# Side-chain replacements in a minibinder against a bacterial putative oxidoreductase

The starting design was an 86-residue minibinder, modelled with two strands and two helices lying against a putative oxidoreductase from bacteria. All structures and binding outcomes described here were computed, and none was measured experimentally.

Target sequence: MKPLRNSLPKISTLPLKTNVYAPFWITRAALPHLQAGSAIINTTSVQAYKPSPILLDYAQTKACLAIFTKSLAKQVAKRGIRVNAVAPGPYWTVLQSSGGQPDEKVKQFGKDTPMGRPGQPVEIAPLYVTLASDACSYTSGQVWCSDGGDGVV

Starting binder sequence: GKIKVMIIVHGVKGDDEEDAKEFEELQEDVQEVADEINEESPDRKVAVAIVEYSADAGETLEELEEKLDKAIRKALKKAEEKLENQ

A model of the two together, with the target as the first chain:
């Protein structure tokens, strides 16, 4: 059992600015320019659904983005605009191996997924394009997850 | 052919270079898939507008809002140029 925190750290404004304020303002600036048939795809995270104990601030801001997606979708549906999100699980980047992490941590990254590995960026990109396409014309307000089989969404 | 503007809103976590690299690779892969779809279906086009941004801890909310407005205008212009070249 992990010990409970006796106090919370001072809240960081950077995750709020990045994942809460910015998506709202980007959307507000973009909406007057979108036509019927347009789609907005946000990026949330598996952390919104199954958070790590050490990512408190990050996880709550990604949950805000998930609910923002659902609420916005309802508000713009009659304009013919769809709004969805993608929730990535662990994905491999070249910086993970060169970021000064111990070799043992690099070897463990993504191993806890049912597939036993992290995903590659090319494995999640099709979700964005598919959600934007006419193939998903009845899909709005949804979060699509790619997490190696964890199934957290 | 039907043409639409797609906006992918992707938050970058501060100055984290790893998040920026992941976003850049995603942007390239999404564009490749969109190009393949456009090639196979010339009467139906997918225009991709991708917004990259970061928030700075010292910015006021007004400064952040202005920065994001510029970023979305740039992304929309890039998407329009892509459509004109079709």
């Amino acid at each position: 059992m992990k010990p409970l925190r006796n106090s919370l750290p001072k809240i960081s404004t950077l995750p709020l600015k990045t994942n809460v304020y910015a998506p709202f303002w980007i959307t507000r600036a973009a909406l007057p320019h979108l036509q019927a048939g347009s789609a907005i795809i946000n990026t949330t995270s598996v952390q919104a659904y199954k958070p790590s104990p050490i990512l408190l601030d990050y996880a709550q801001t990604k949950a805000c983005l998930a609910i923002f997606t659902k609420s916005l979708a309802k508000q713009v549906a009659k304009r013919g605009i769809r709004v969805n999100a993608v929730a990535p699980g662990p994905y491999w980047t070249v910086l993970q191996s060169s970021g000064g992490q111990p070799d043992e941590k690099v070897k463990q990254f993504g191993k806890d997924t049912p597939m036993g590995r992290p995903g590659q960026p090319v494995e999640i990109a099709p979700l964005y394009v598919t959600l934007a396409s006419d193939a998903c014309s009845y899909t709005s307000g949804q979060v699509w997850c790619s997490d190696g089989g964890d199934g957290v969404v | 052919g039907k043409i639409k503007v797609m906006i992918i809103v992707h938050g970058v976590k501060g100055d984290d270079e790893e998040d920026a690299k992941e976003f850049e690779e995603l942007q390239e892969d999404v564009q490749e898939v969109a190009d393949e779809i456009n090639e196979e279906s010339p009467d139906r086009k997918v225009a991709v507008a991708i917004v990259e941004y970061s928030a700075d801890a010292g910015e006021t909310l007004e400064e952040l809002e202005e920065k994001l407005d510029k970023a979305i205008r740039k992304a929309l212009k890039k998407a329009e140029e892509k459509l004109e070249n079709q």

Binder strand 1 paired with a target strand through backbone hydrogen bonds to target A39 and I41. On one side of this pairing, binder helix 1 lay along the target helix bearing A125, Y128 and V129. On the other, binder strand 2 and helix 2 covered a largely hydrophobic surface around target A22, W25 and I26. Each variant was made from, and compared with, the best design up to that point, called the current lead. All replacements are in the binder.

## The paired strand and its flanking helices

V9N replaced a strand 1 valine that rested against target P23 and I26 and shared a backbone hydrogen bond with target I41. The modelled interface improved, and the variant became the current lead. N9 kept the bond to target I41 and added hydrogen bonds to target N42 and T43, while binder Y53 gained a contact with target P23. Asparagine probably suited this site because its amide could engage polar neighbours as the backbone pairing extended to target T43.

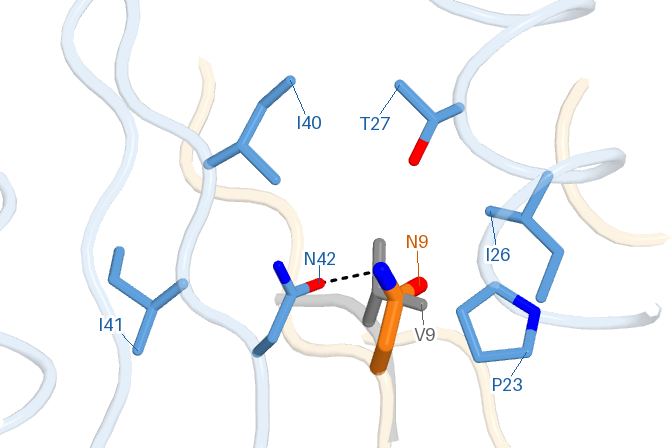
V9N with target P23, I26, I41 and N42; in close-ups the old side chain is gray, the new one orange and target residues blue. Here and below, any dashes link polar atoms that lie close in one sampled model; some don't hold up in repeat predictions, and the text doesn't count them.

In helix 2, E65L replaced a glutamate that lay against target W25 and formed a salt bridge with target R28. By the model, the variant was far less likely to bind, and it was dropped. It could not be placed reliably on the target. Leucine cannot pair with arginine, so the lost charge may have contributed.

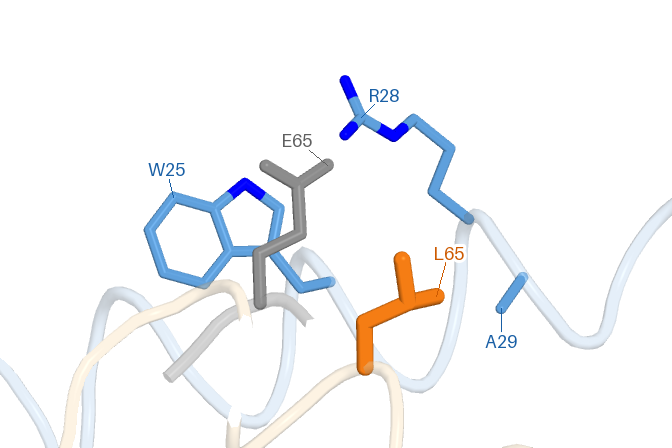
E65L, with the variant laid onto the earlier design's pose, beside target W25, R28 and A29.

K4R/V33L changed a loop lysine that touched target G37 and formed a salt bridge with target D134, along with a helix 1 valine that met target P126 and V129. The pair gave a predicted gain and was carried forward. R4 retained the salt bridge, and L33 reached target A125 as well as the valine's partners. The longer leucine may have filled the space between the helices better, although neither replacement was tested alone.

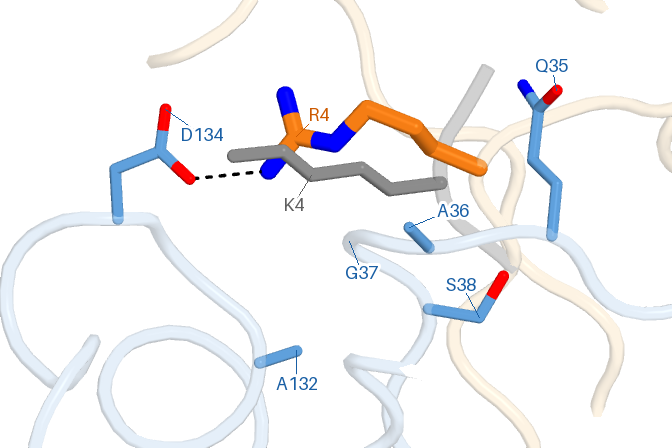
K4R with target Q35, G37, S38 and D134.

I72L altered a helix 2 residue in contact with target I26 and A30. This was computed to be favorable and joined the current lead. The binder shifted, and L72 now met target H33. Binder M6 reached target Y128, binder I7 reached target A30, and binder N9 hydrogen-bonded to target T27, while some contacts with target K17, T18 and L95 were lost. The benefit may have come from this overall reseating more than from the leucine's own contact.

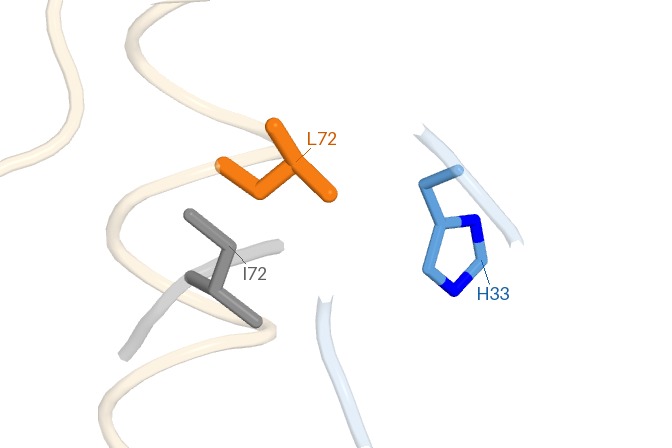
I72L, with the old binder laid onto the new pose, beside target H33.

## Strand 1 and neighbouring positions

I7L/G11P combined two strand 1 replacements. I7 had nestled among target A30, L34 and I40 while its backbone paired with target A39 and I41, whereas G11 only grazed target K62. A large predicted loss followed, and neither was kept. The model found no dependable placement for the binder. Proline restricts the backbone and lacks an amide hydrogen, which often disturbs strands, but this variant could not separate the two changes.

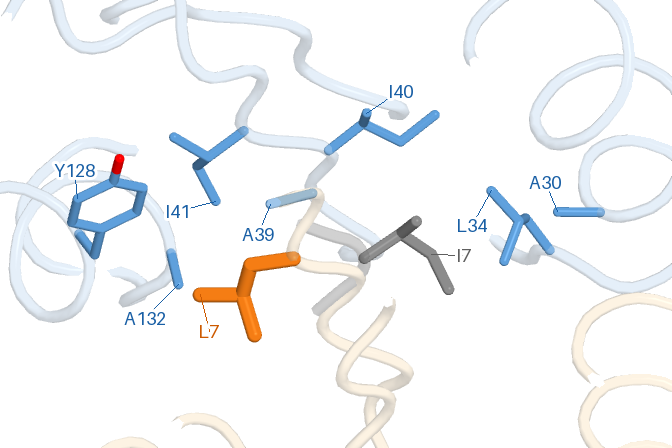
I7L with target A30, L34, A39, I40 and I41.

M6L replaced a strand 1 methionine that spanned target I41, Y128, V129 and A132. The modelled interface deteriorated sharply, so methionine stayed. L6 touched target A39, I41 and A132 but fell short of Y128 and V129, and binder I7 lost its contact with target L34. The branched leucine may have fitted poorly in a space to which flexible methionine could adapt.

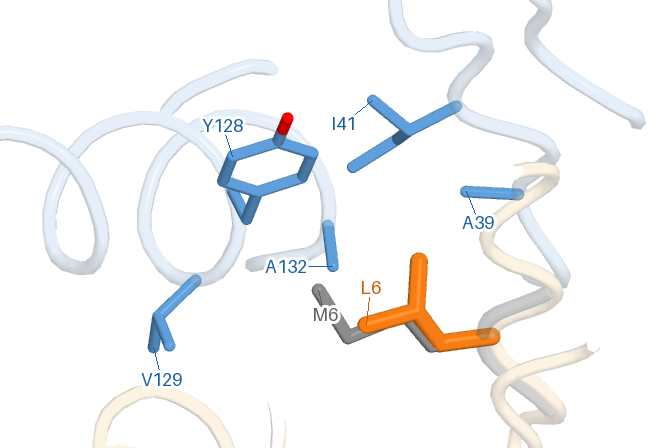
M6L with target A39, I41, Y128, V129 and A132.

Further along the strand, H10Y replaced a histidine that both touched and hydrogen-bonded to target T43. The variant was expected to be a much weaker binder and was set aside. Y10 still met target T43, but the hydrogen bond was gone and the binder had moved. The larger ring probably could not put a polar group where histidine had held one.

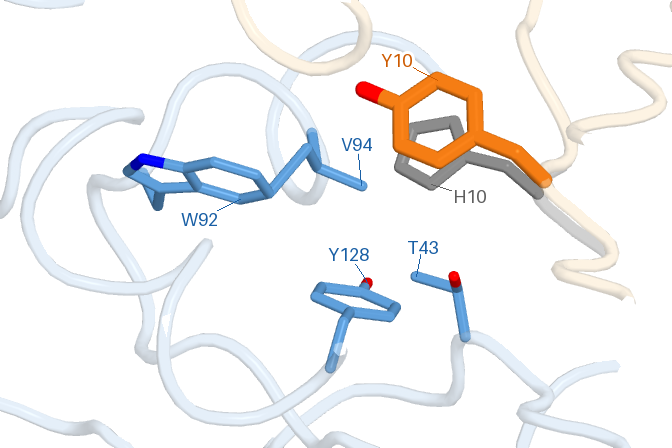
H10Y with target T43, W92, V94 and Y128.

G11P/I37Y changed the glycine near target K62 together with a helix 1 isoleucine that leaned on target V129. The combination was computed to be strongly unfavorable, leaving the current lead unchanged. No trustworthy complex emerged. Either a distorted strand or a crowded tyrosine could have been responsible; proline was common to this variant and I7L/G11P, but was not isolated in either.

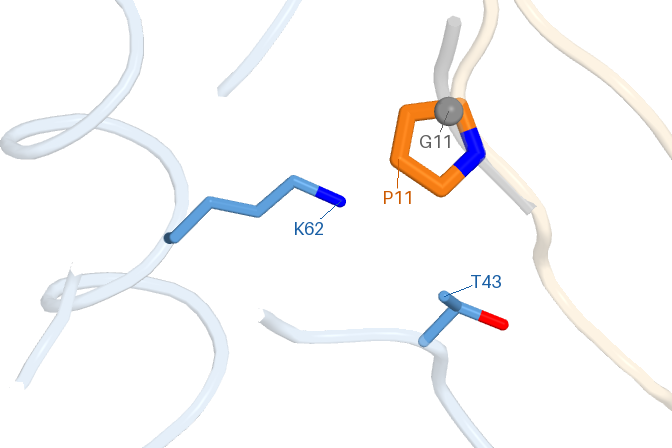
G11P with target T43 and K62.

I7L was then made alone, at the isoleucine lying among target A30, L34 and I40. The model rated it far less likely to bind, and I7 was retained. L7 preserved the backbone pairing and the contact with target I40, but no longer met A30 or L34, and binder M6 lost target Y128. Isoleucine's shape and its preference for strands probably mattered beyond hydrophobicity. This replacement alone could therefore have accounted for the result of I7L/G11P.

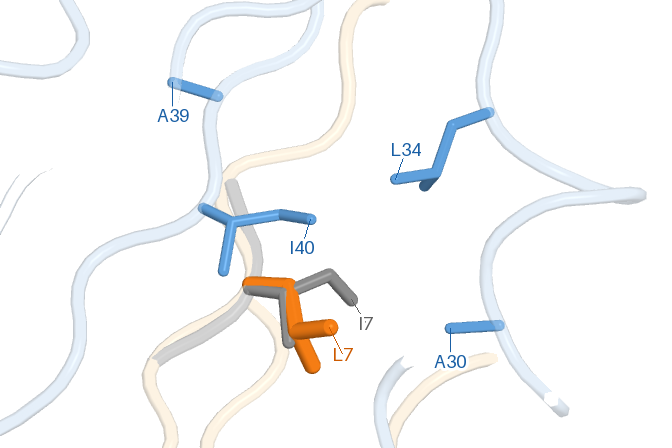
I7L with target A30, L34, A39 and I40.

## The loops and the two strands

R44I replaced a loop arginine that formed a salt bridge with target D134. The predicted loss was large, and arginine was kept. The binder's position became uncertain, so no new contacts could be assigned. Isoleucine offers nothing to an aspartate, which suggests that the charge pair had helped to locate this edge of the binder.

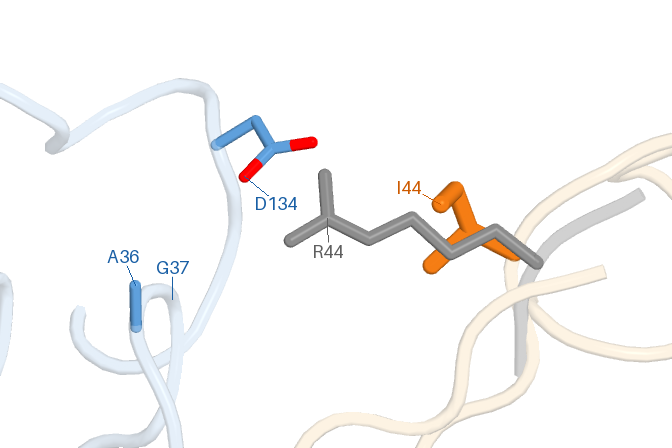
R44I, with the variant laid onto the earlier design's pose, beside target A36, G37 and D134.

M6G/Y53L changed both strands. M6 had contacted target I41, Y128, V129 and A132, and Y53 had lain against target N19, A22 and P23. The variant was expected to be a stronger binder and became the current lead. G6 made only marginal contact, while L53 settled against target A22, P23 and I26. The binder shifted and its N-terminal loop engaged target H33, through contact from K2 and a backbone hydrogen bond from I3. This also brought K2 near the like charge of target R79, and binder V5 and I7 gave up some hydrophobic contacts. Smaller side chains may have allowed the new seating, but the credit cannot be assigned to either one.

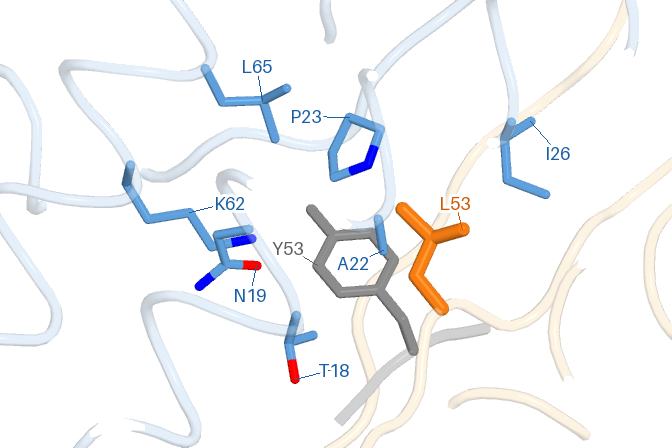
Y53L with target T18, N19, A22, P23 and I26.

D15I altered a loop aspartate that had no lasting contact with the target. It was computed to be highly unfavorable and was discarded. I15 made no persistent contact either, so the interface offered no explanation. An effect on the binder's own loop is possible, since aspartate generally suits exposed turns better than isoleucine.

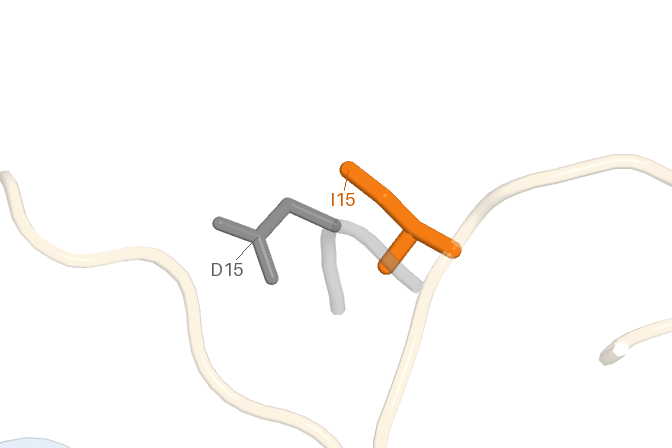
D15I, with the old binder laid onto the new pose and no target residue close enough to draw.

G6L put a side chain on the glycine that skimmed target A39, I41 and A132. The modelled interface deteriorated markedly, and glycine remained. L6 itself hardly engaged the target. Binder K13 gained a contact with target Y58, but binder K2 and I3 lost their hold on target H33. Leucine had now fared badly against both methionine and glycine, consistent with its branched bulk hindering the seating of the strand.

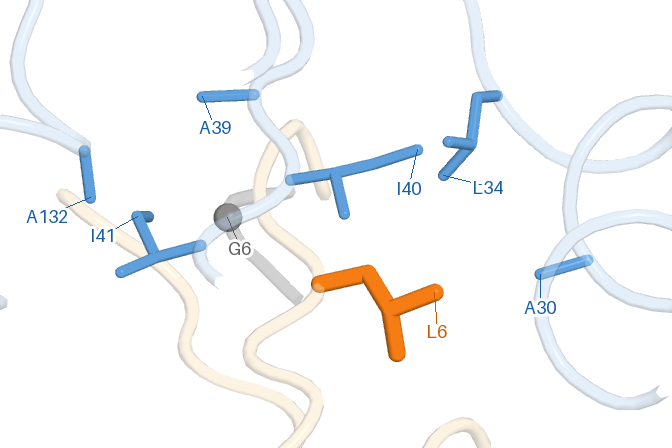
G6L with target L34, A39, I41 and A132.

G6L/I7L changed that same glycine and the adjacent isoleucine, which now touched target L34 and paired with target A39 and I41. This variant was much less likely to bind, by the model, and was not adopted. Both leucines made only slight contact, position 7 lost its backbone hydrogen bonds, and the N-terminal loop released target H33. Added helix 1 contacts with target A125 and V129 apparently could not make up for the loosened strand.

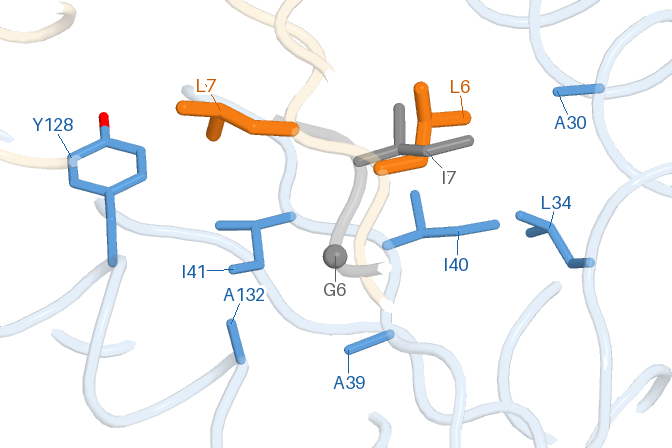
G6L/I7L with target A30, L34, A39, I40, I41 and A132.

K2P/A55V changed two loops. K2 had lain along target H33, L34 and Q35, close to target R79, and A55 had touched target K17. The result was a large predicted loss, and the current lead stood. V55 reached target L14, K17 and T18, but P2 had no stable partner, and binder I3 lost its hydrogen bonds to target H33, Q35 and S38. Detachment of the N-terminal loop was a plausible cause, though the two replacements were confounded.

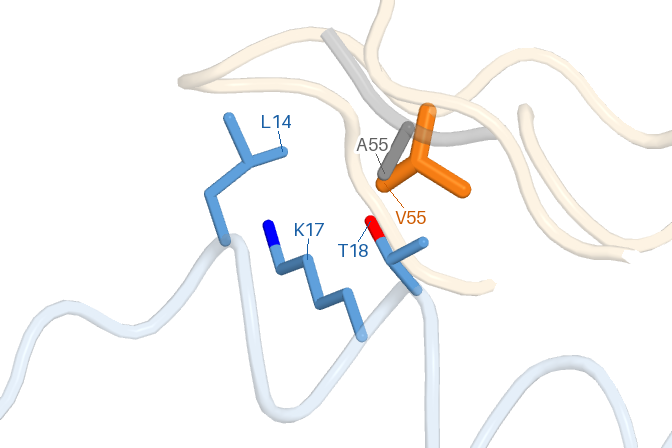
A55V, from the K2P/A55V variant, with target L14, K17 and T18.

A55V was also made alone, at the alanine beside target K17. It was expected to give a far weaker binder, so alanine was retained. V55 again touched target L14, K17 and T18, and binder K13 reached target L14, while binder H10 no longer rested on target T43. These contacts do not readily explain so large an effect, although valine may have strained the loop. The result showed that the preceding loss could not be attributed to K2P alone.

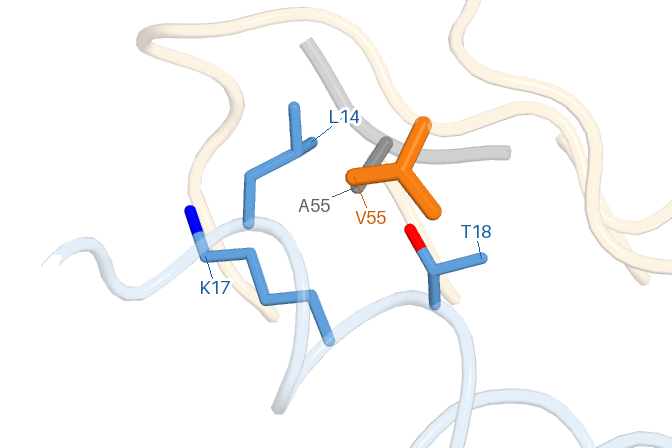
A55V as a single replacement, with target L14, K17 and T18.

## The interface as a whole

The best design carried K4R/M6G/V9N/V33L/Y53L/I72L. By the model, it was far more likely to bind than the starting design, and its interface was predicted with confidence.

Final binder sequence: GKIRVGIINHGVKGDDEEDAKEFEELQEDVQELADEINEESPDRKVAVAIVELSADAGETLEELEEKLDKALRKALKKAEEKLENQ

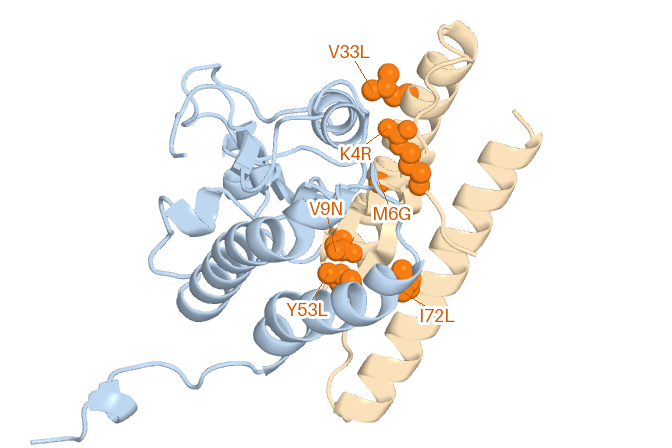
The whole final complex, with the target pale blue, the binder pale orange and side chains that differ from the start as orange spheres.

The predictions favored a binder strand paired with the target from A39 to T43, preceded by a loop hydrogen-bonded to target H33, Q35 and S38. Along that strand they preferred isoleucine at position 7 and compact hydrogen-bonding side chains, N9 and H10, facing target N42 and T43. Glycine at position 6 was favored in combination with L53.

Hydrophobic side chains carried both flanks of the modelled interface. Binder L26, V30 and L33 met the target helix from A125 to V129, while binder V51, L53, L68 and L72 surrounded target I26. At the edges, the predictions favored keeping binder R44 opposite target D134 and binder E65 beside target W25, although the latter's salt bridge was absent from the final complex.

They disfavored leucine at binder positions 6 and 7, tyrosine at 10, valine at 55, and the hydrophobic replacements tried at D15, R44 and E65. Prolines at 2 and 11 and tyrosine at 37 appeared only in unfavorable pairs, so the case against each is less certain.